Side-chain changes in an antibody Fv designed against a DUF3574 domain-containing protein

The target was a bacterial DUF3574 domain-containing protein, possibly a single domain of it. Its site comprised helices rich in charged residues and an adjoining loop.

Target sequence: MQKQTLVQLFLPLRDNEGVPYPRQLFDELRAELTDVHGGVTAYLHAPAAGAWEDDDGAVQRDQVVLVEVMADHLDHAWWARYRGELEQRFGQEEILVRAFPVERV

Starting Fv: VH: QVQLQESGPGLVKPSQTLSLTCSFSGFSNSEEIYTSGWIRQPSGKGLEWLAHIRSKGDKAYNPSLKSRLTISKDTSKNQVSLKITSVTAADTAVYFCAHSRFLSSFFQYWGQGTLVTVSS VL: DIQMTQSTSSLSASVGDRVTITCRASQSIGRSLNWYQQKPGKAVKLLIYYAMQLYSGVPSRFSGSGSGTDYTLTISSLQQEDFATYFCQQSNDKPLTFGQGTKLEIK

Predicted starting complex, target first:
Amino acid sequence: MQKQTLVQLFLPLRDNEGVPYPRQLFDELRAELTDVHGGVTAYLHAPAAGAWEDDDGAVQRDQVVLVEVMADHLDHAWWARYRGELEQRFGQEEILVRAFPVERV
Amino acid sequence: QVQLQESGPGLVKPSQTLSLTCSFSGFSNSEEIYTSGWIRQPSGKGLEWLAHIRSKGDKAYNPSLKSRLTISKDTSKNQVSLKITSVTAADTAVYFCAHSRFLSSFFQYWGQGTLVTVSS
Amino acid sequence: DIQMTQSTSSLSASVGDRVTITCRASQSIGRSLNWYQQKPGKAVKLLIYYAMQLYSGVPSRFSGSGSGTDYTLTISSLQQEDFATYFCQQSNDKPLTFGQGTKLEIK
Repeated sequence: MQKQTLVQLFLPLRDNEGVPYPRQLFDELRAELTDVHGGVTAYLHAPAAGAWEDDDGAVQRDQVVLVEVMADHLDHAWWARYRGELEQRFGQEEILVRAFPVERV
Repeated sequence: QVQLQESGPGLVKPSQTLSLTCSFSGFSNSEEIYTSGWIRQPSGKGLEWLAHIRSKGDKAYNPSLKSRLTISKDTSKNQVSLKITSVTAADTAVYFCAHSRFLSSFFQYWGQGTLVTVSS
Repeated sequence: DIQMTQSTSSLSASVGDRVTITCRASQSIGRSLNWYQQKPGKAVKLLIYYAMQLYSGVPSRFSGSGSGTDYTLTISSLQQEDFATYFCQQSNDKPLTFGQGTKLEIK
């Protein structure tokens, strides 16, 4: 039984104007995370409970790309720095990154 | 502050090998994810991407020049080098090194460039 | 290879003017387009990446737009320090390729 940390990154699919971010941006971050941590899994999500219309009638920007990384331990400094780089690349004030212990069976 | 400085021979004779070195500082330790590249600009012409090398050693070359190019890095010295074999007058240009954090294909930091002239 | 064309090689403008510089790709590049500023004797500066994202420390008078094959760099109110040569660059495919440049000159 192997103990690891699952790190989840919640990345917007679209910018604040509703325009999809370039595929290249996601490809680059996958490659970076693979280089540092090995395997990376990305999912496209719409929250099951959360779809709603904004005030302008546009589709709510609730689509997220969930990126999951299995790491042997949580390097807090590295992840804080990487979150900052993602915030800059996505032009977002805050990118949600969370982590929790998992057991690999 | 990231700083980049190109170093080169200034003058090279035709058929010789051109060797360039980029020294960088202010970038965090050697285990940082980065991309280093070389771009050249012949007089009165546009920019031409030559090659890049990534922190894990992955390399890419401009296909039109690939047989003559070798890019390498020395992590202990914070240096990236480019060699161009069998030079001709067409290789006369200002040579820039450029750098990006992570694996981005845009270059955040550039050197001031070094002129290399190929002449008899 | 993806060819990048800046159809205007030189542009004259005055301080305070709104200036637009264009760049066209020979095929769709998915907003994988970056803009740079070059001045003689100085390091090249990144201005815009991914077509629209303003690089840290770049003044807000610079903006980028476009998609597919057609891209623009806009300077909303030209300043004295903005007289320079501007290059676009695509990063969708290797080899990475640049436009020929647009020199912005004082009128």

All structures and effects on binding described here were computed, and none was measured in a laboratory. Residues were numbered sequentially along each chain. Each candidate was made from, and compared with, the best design so far, called the reference.

The first candidate carried heavy-chain L103Y in CDR-H3. The leucine lay against target Ala31 and Glu32, with a backbone hydrogen bond to the latter. Predicted binding far surpassed that of the starting design, and this candidate became the reference. Tyrosine kept those contacts and also packed against and hydrogen-bonded to target Asp35, so its reach and hydroxyl probably explained the gain.

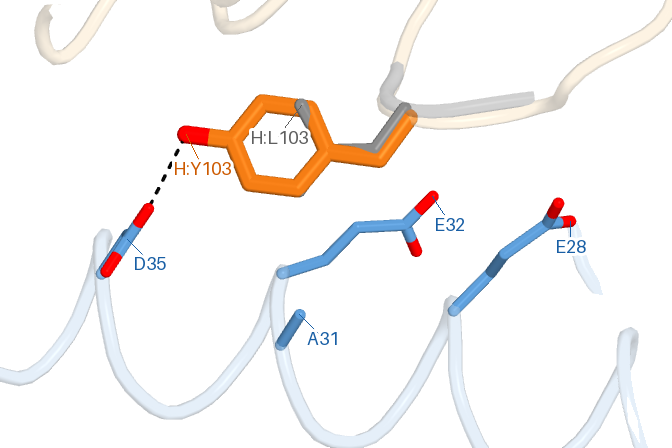
Heavy-chain L103Y, with the old side chain gray, the new one orange, and target Glu28, Ala31, Glu32 and Asp35 blue. Each close-up shows one of several predicted models, with close polar atoms joined by dashes; a bond that most other predictions lack is treated as absent in the text.

Heavy-chain S104K/light-chain R31V replaced a CDR-H3 serine that grazed target Glu28, Glu32 and Arg89, and a CDR-L1 arginine resting on target Val19. With these changes the Fv became a far weaker predicted binder, and the reference stood. No reliable pose emerged. Lysine may have been too long for the space, but the changes were not separated.

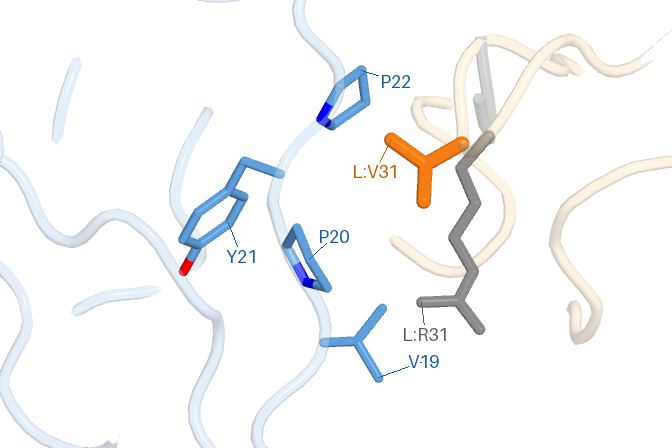
Light-chain R31V, overlaid on the earlier pose, with target Val19, Pro20, Tyr21 and Pro22.

In heavy-chain D58E/light-chain S32A, the original CDR-H2 aspartate sat near the like-charged target Asp35, and the CDR-L1 serine hydrogen-bonded to target Gln24. The computed effect was about neutral, and neither change was kept. Glutamate made no steady contact, and alanine only brushed target Pro22 and Gln24. Either the hydrogen bond mattered little or reduced repulsion offset its loss.

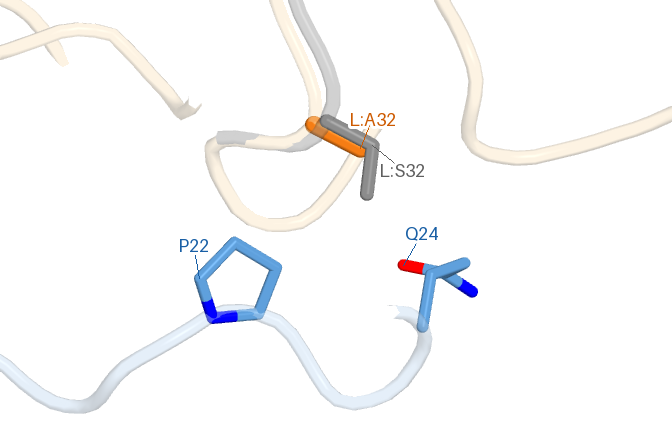
Light-chain S32A with target Pro22 and Gln24.

Heavy-chain S105A/light-chain S32T altered serines that hydrogen-bonded to target Glu28 and Gln24, respectively. The pair seemed not to matter for predicted binding and was set aside. Alanine scarcely reached target Glu28, while threonine packed against target Pro22 and Gln24. A new hydrogen bond from heavy-chain Ser104 to target Glu28 may have compensated.

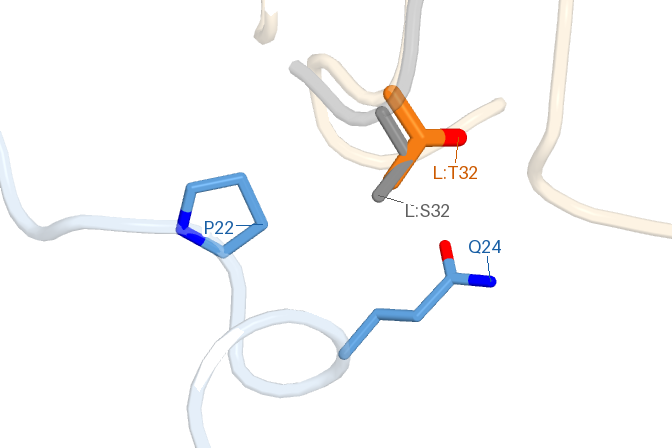
Light-chain S32T with target Pro22 and Gln24.

Light-chain M52S shortened a CDR-L2 methionine in marginal contact with target Asp15. The model gave reason to expect weaker binding, so the reference remained. Serine had no steady partner and the pose shifted, with light-chain Arg31 leaving target Val19 and hydrogen bonds rearranging elsewhere. The cost probably lay in that shift.

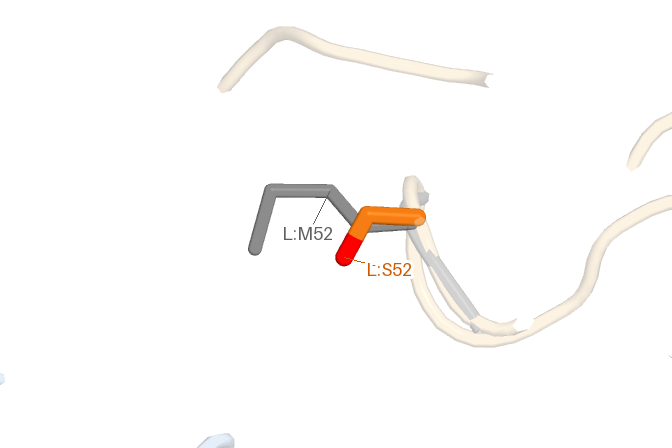
Light-chain M52S, with the old binder overlaid on the new pose and no target residue near enough to draw.

Heavy-chain F102Y/Y103T changed adjacent CDR-H3 aromatics. The phenylalanine lay against target Glu32, Tyr82 and Glu85, and the tyrosine against target Ala31, Glu32 and Asp35. When both changes were applied, predicted binding fell steeply, and the candidate was dropped. The complex could not be modelled with confidence. Threonine was probably too short to reach target Asp35, though the added hydroxyl next door may also have interfered.

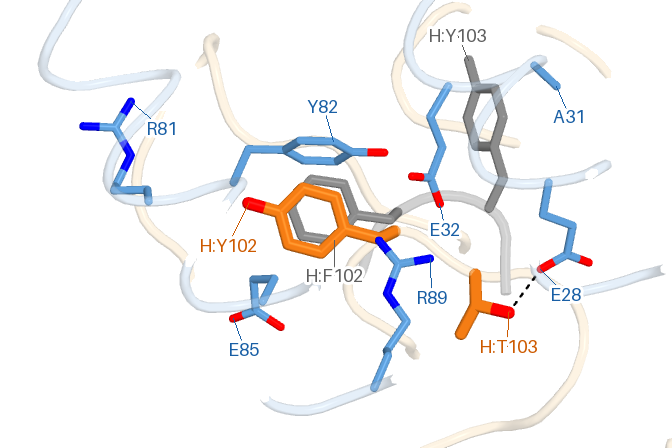
Heavy-chain F102Y/Y103T with target Glu28, Ala31, Glu32, Arg81, Tyr82, Glu85 and Arg89.

Heavy-chain I33N replaced a CDR-H1 isoleucine packed against target Glu32 and Val36. Predicted binding trailed far behind that of the reference, which was retained. Asparagine only skimmed target Glu32, Asp35, Val36 and Trp78, suggesting that a polar amide could not substitute for hydrocarbon on this partly nonpolar patch.

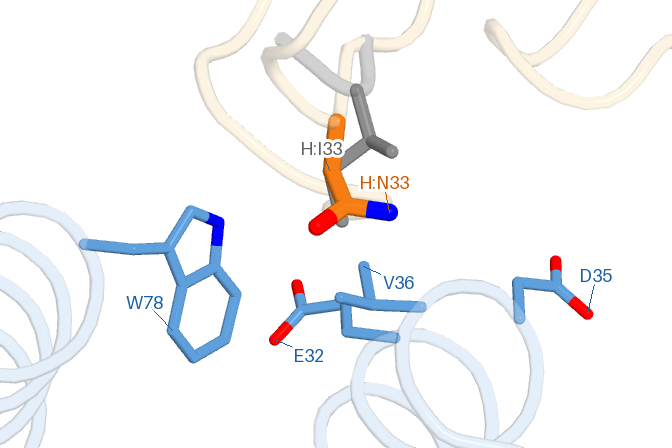
Heavy-chain I33N with target Glu32, Asp35, Val36 and Trp78.

Heavy-chain S104R changed only the serine lying loosely among target Glu28, Glu32 and Arg89. Once it was introduced, the Fv became a much weaker binder in the model, and the change was discarded. No dependable pose was found. As with lysine, crowding or repulsion from target Arg89 may have outweighed attraction to the glutamates.

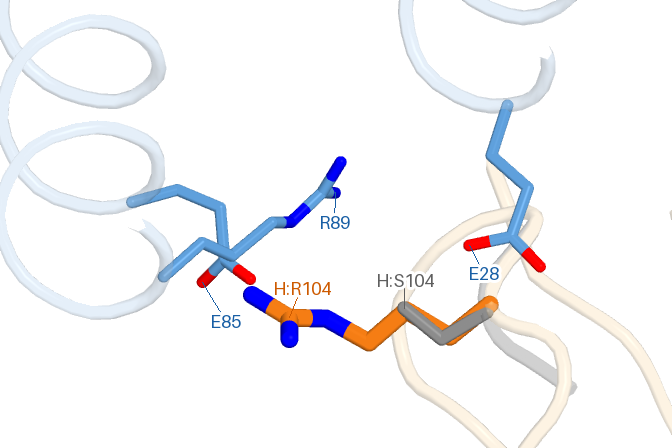
Heavy-chain S104R, overlaid on the earlier pose, with target Glu28, Glu85 and Arg89.

Heavy-chain Y103F/light-chain R31G altered the tyrosine bonded to target Asp35 and the arginine on target Val19. The computed effect was unfavorable, and the reference stood. Phenylalanine kept the packing and backbone bond but lacked the hydrogen bond to target Asp35, while glycine merely grazed target Pro22. Either loss could have contributed.

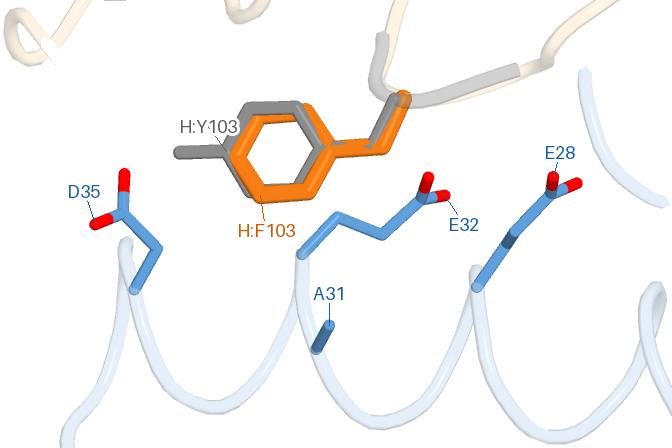
Heavy-chain Y103F with target Glu28, Ala31, Glu32 and Asp35.

Heavy-chain R54F/light-chain Q53W replaced a CDR-H2 arginine lightly touching target Glu28 and Ala31, and a CDR-L2 glutamine lightly touching target Tyr21, Arg89, Phe90 and Gly91. The pair seemed to hurt predicted binding greatly and was not kept. Tryptophan packed against target Asp15, Tyr21, Phe90 and Gly91, but phenylalanine found no steady partner. Removing a positive charge near the acidic helix may have outweighed the new packing.

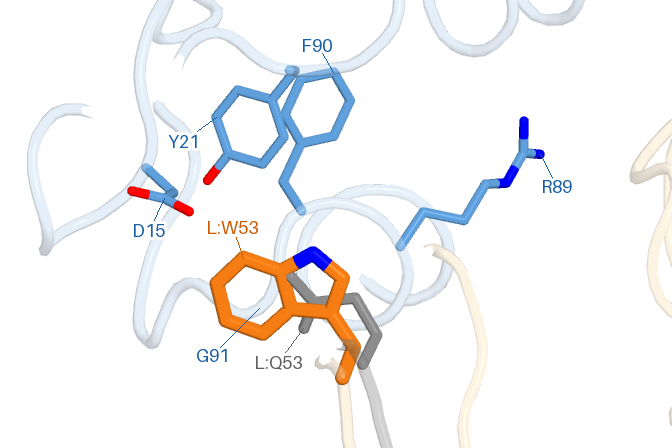
Light-chain Q53W with target Asp15, Tyr21, Arg89, Phe90 and Gly91.

Heavy-chain Y103F/light-chain S32F exchanged residues that hydrogen-bonded to target Asp35 and Gln24, respectively. There was reason to expect far weaker binding, and the reference remained. The Fv could not be placed reliably. Since candidates with alanine or threonine at light-chain position 32 had been tolerated, a bulky ring there plausibly added to any cost of losing the tyrosine hydroxyl.

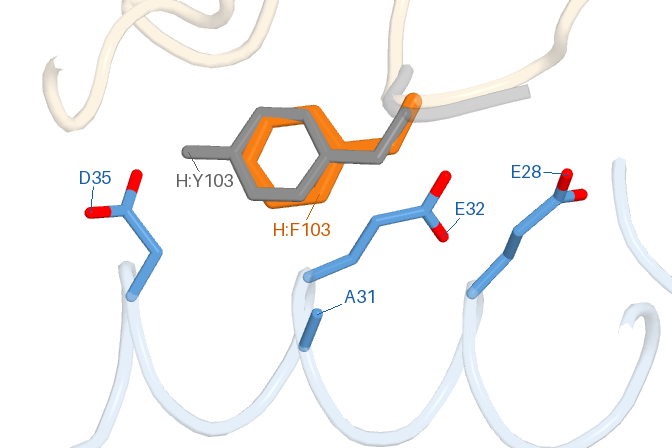
Heavy-chain Y103F beside target Glu28, Ala31, Glu32 and Asp35.

Heavy-chain E32W/light-chain G30D involved CDR-H1 and CDR-L1. The glutamate, salt-bridged to target Arg81 at the start, had no steady contact in the reference, and the glycine just reached target Pro22. With both changes applied, predicted binding rose, and this candidate became the reference. Tryptophan made no steady contact, whereas aspartate packed against target Pro22 and hydrogen-bonded to the backbone of target Arg23. That bond was a plausible cause, although neither change was tested alone.

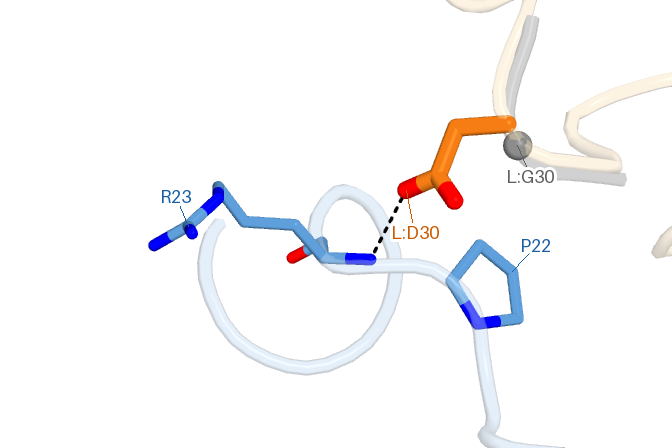
Light-chain G30D with target Pro22 and Arg23.

Light-chain R31Y/M52S replaced the arginine on target Val19 and the methionine that now brushed target Asp15 and Val19. Predicted binding surpassed that of the reference, and both changes were carried forward. Tyrosine spread across target Val19, Pro20 and Pro22, serine stayed peripheral, and heavy-chain Trp32 gained packing against target Trp78 and Tyr82. Aromatic rings stack well on prolines, and M52S alone had been unfavorable in an earlier background, so tyrosine was the likelier contributor, though it was never isolated.

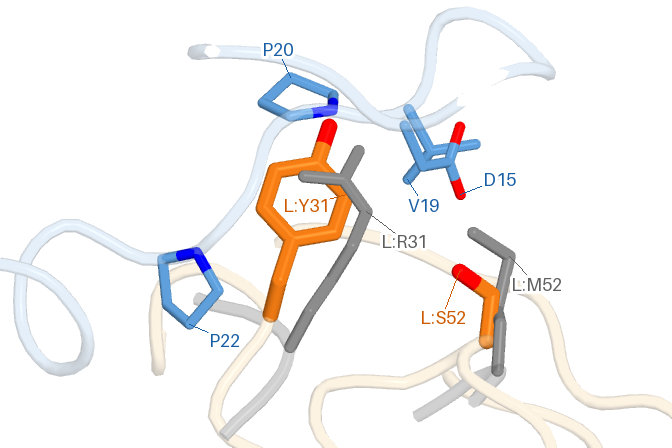
Light-chain R31Y/M52S with target Asp15, Val19, Pro20 and Pro22.

Light-chain D30M/N92Q changed the aspartate engaging target Pro22 and Arg23, and a CDR-L3 asparagine that skimmed target Gln24. The Fv became a far weaker predicted binder, and the reference stood. Methionine only grazed target Pro22, glutamine had no steady contact, and the pose shifted, costing packing at heavy-chain Trp32 and Ile33. The lost hydrogen bond to the target backbone may have helped orient the Fv.

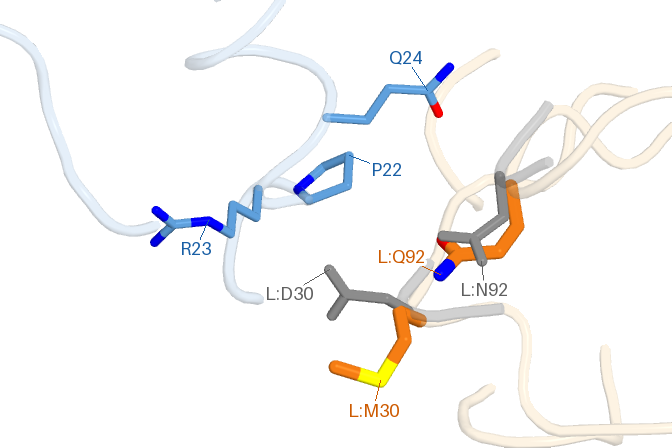
Light-chain D30M/N92Q with target Pro22, Arg23 and Gln24.

Heavy-chain Y103L restored leucine where tyrosine contacted target Ala31, Glu32 and Asp35. The computed effect was unfavorable, and tyrosine was retained. Leucine kept its hold on target Ala31 and Glu32 but lost Asp35, supporting the value of that contact in this background too.

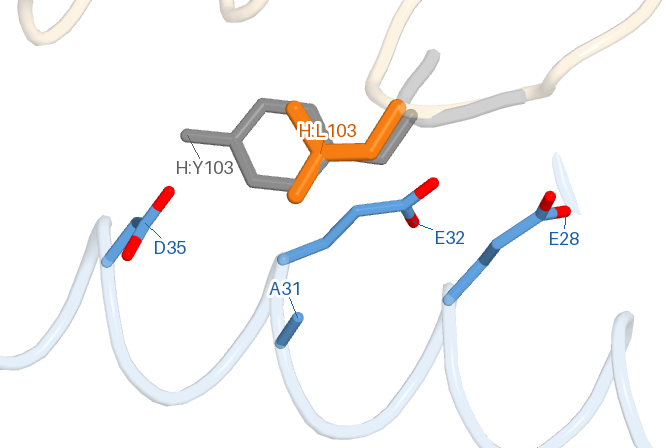
Heavy-chain Y103L with target Glu28, Ala31, Glu32 and Asp35.

The best design overall carried heavy-chain E32W/L103Y and light-chain G30D/R31Y/M52S. Its interface was modelled with confidence, and its predicted binding far exceeded that of the start.

Final Fv: VH: QVQLQESGPGLVKPSQTLSLTCSFSGFSNSEWIYTSGWIRQPSGKGLEWLAHIRSKGDKAYNPSLKSRLTISKDTSKNQVSLKITSVTAADTAVYFCAHSRFYSSFFQYWGQGTLVTVSS VL: DIQMTQSTSSLSASVGDRVTITCRASQSIDYSLNWYQQKPGKAVKLLIYYASQLYSGVPSRFSGSGSGTDYTLTISSLQQEDFATYFCQQSNDKPLTFGQGTKLEIK

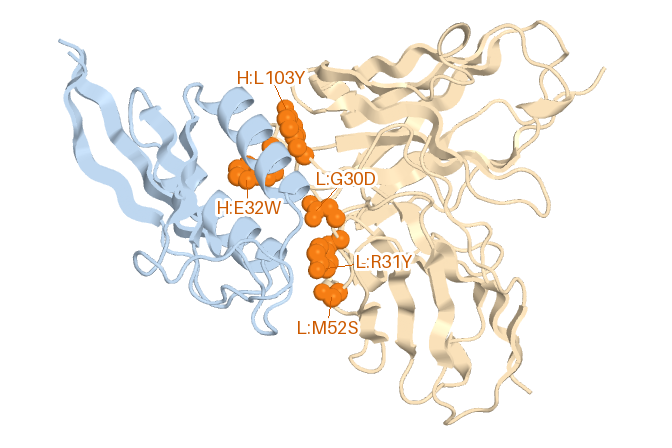
The final complex, with the target pale blue, the binder pale orange, and side chains differing from the start as orange spheres.

The predictions favored a binder spanning both the helices and the loop. The clearest preferences were for tyrosine at heavy-chain 103, hydrogen-bonded to target Asp35, and nonpolar isoleucine at heavy-chain 33, against target Val36. Paired changes gave less direct support to light-chain Asp30 at the backbone of target Arg23, light-chain Tyr31 over the loop prolines, and heavy-chain Trp32 against target Trp78 and Tyr82. The favored design also kept heavy-chain Arg54 and Arg101 salt-bridged to target Glu28 and Glu85, respectively, heavy-chain Phe102 on target Arg89, and light-chain Ser32 and Ser91 bonded to target Gln24. The predictions disfavored long cationic side chains at heavy-chain 104, a polar amide at heavy-chain 33, loss of the tyrosine at heavy-chain 103 and, less certainly, bulk at light-chain 32.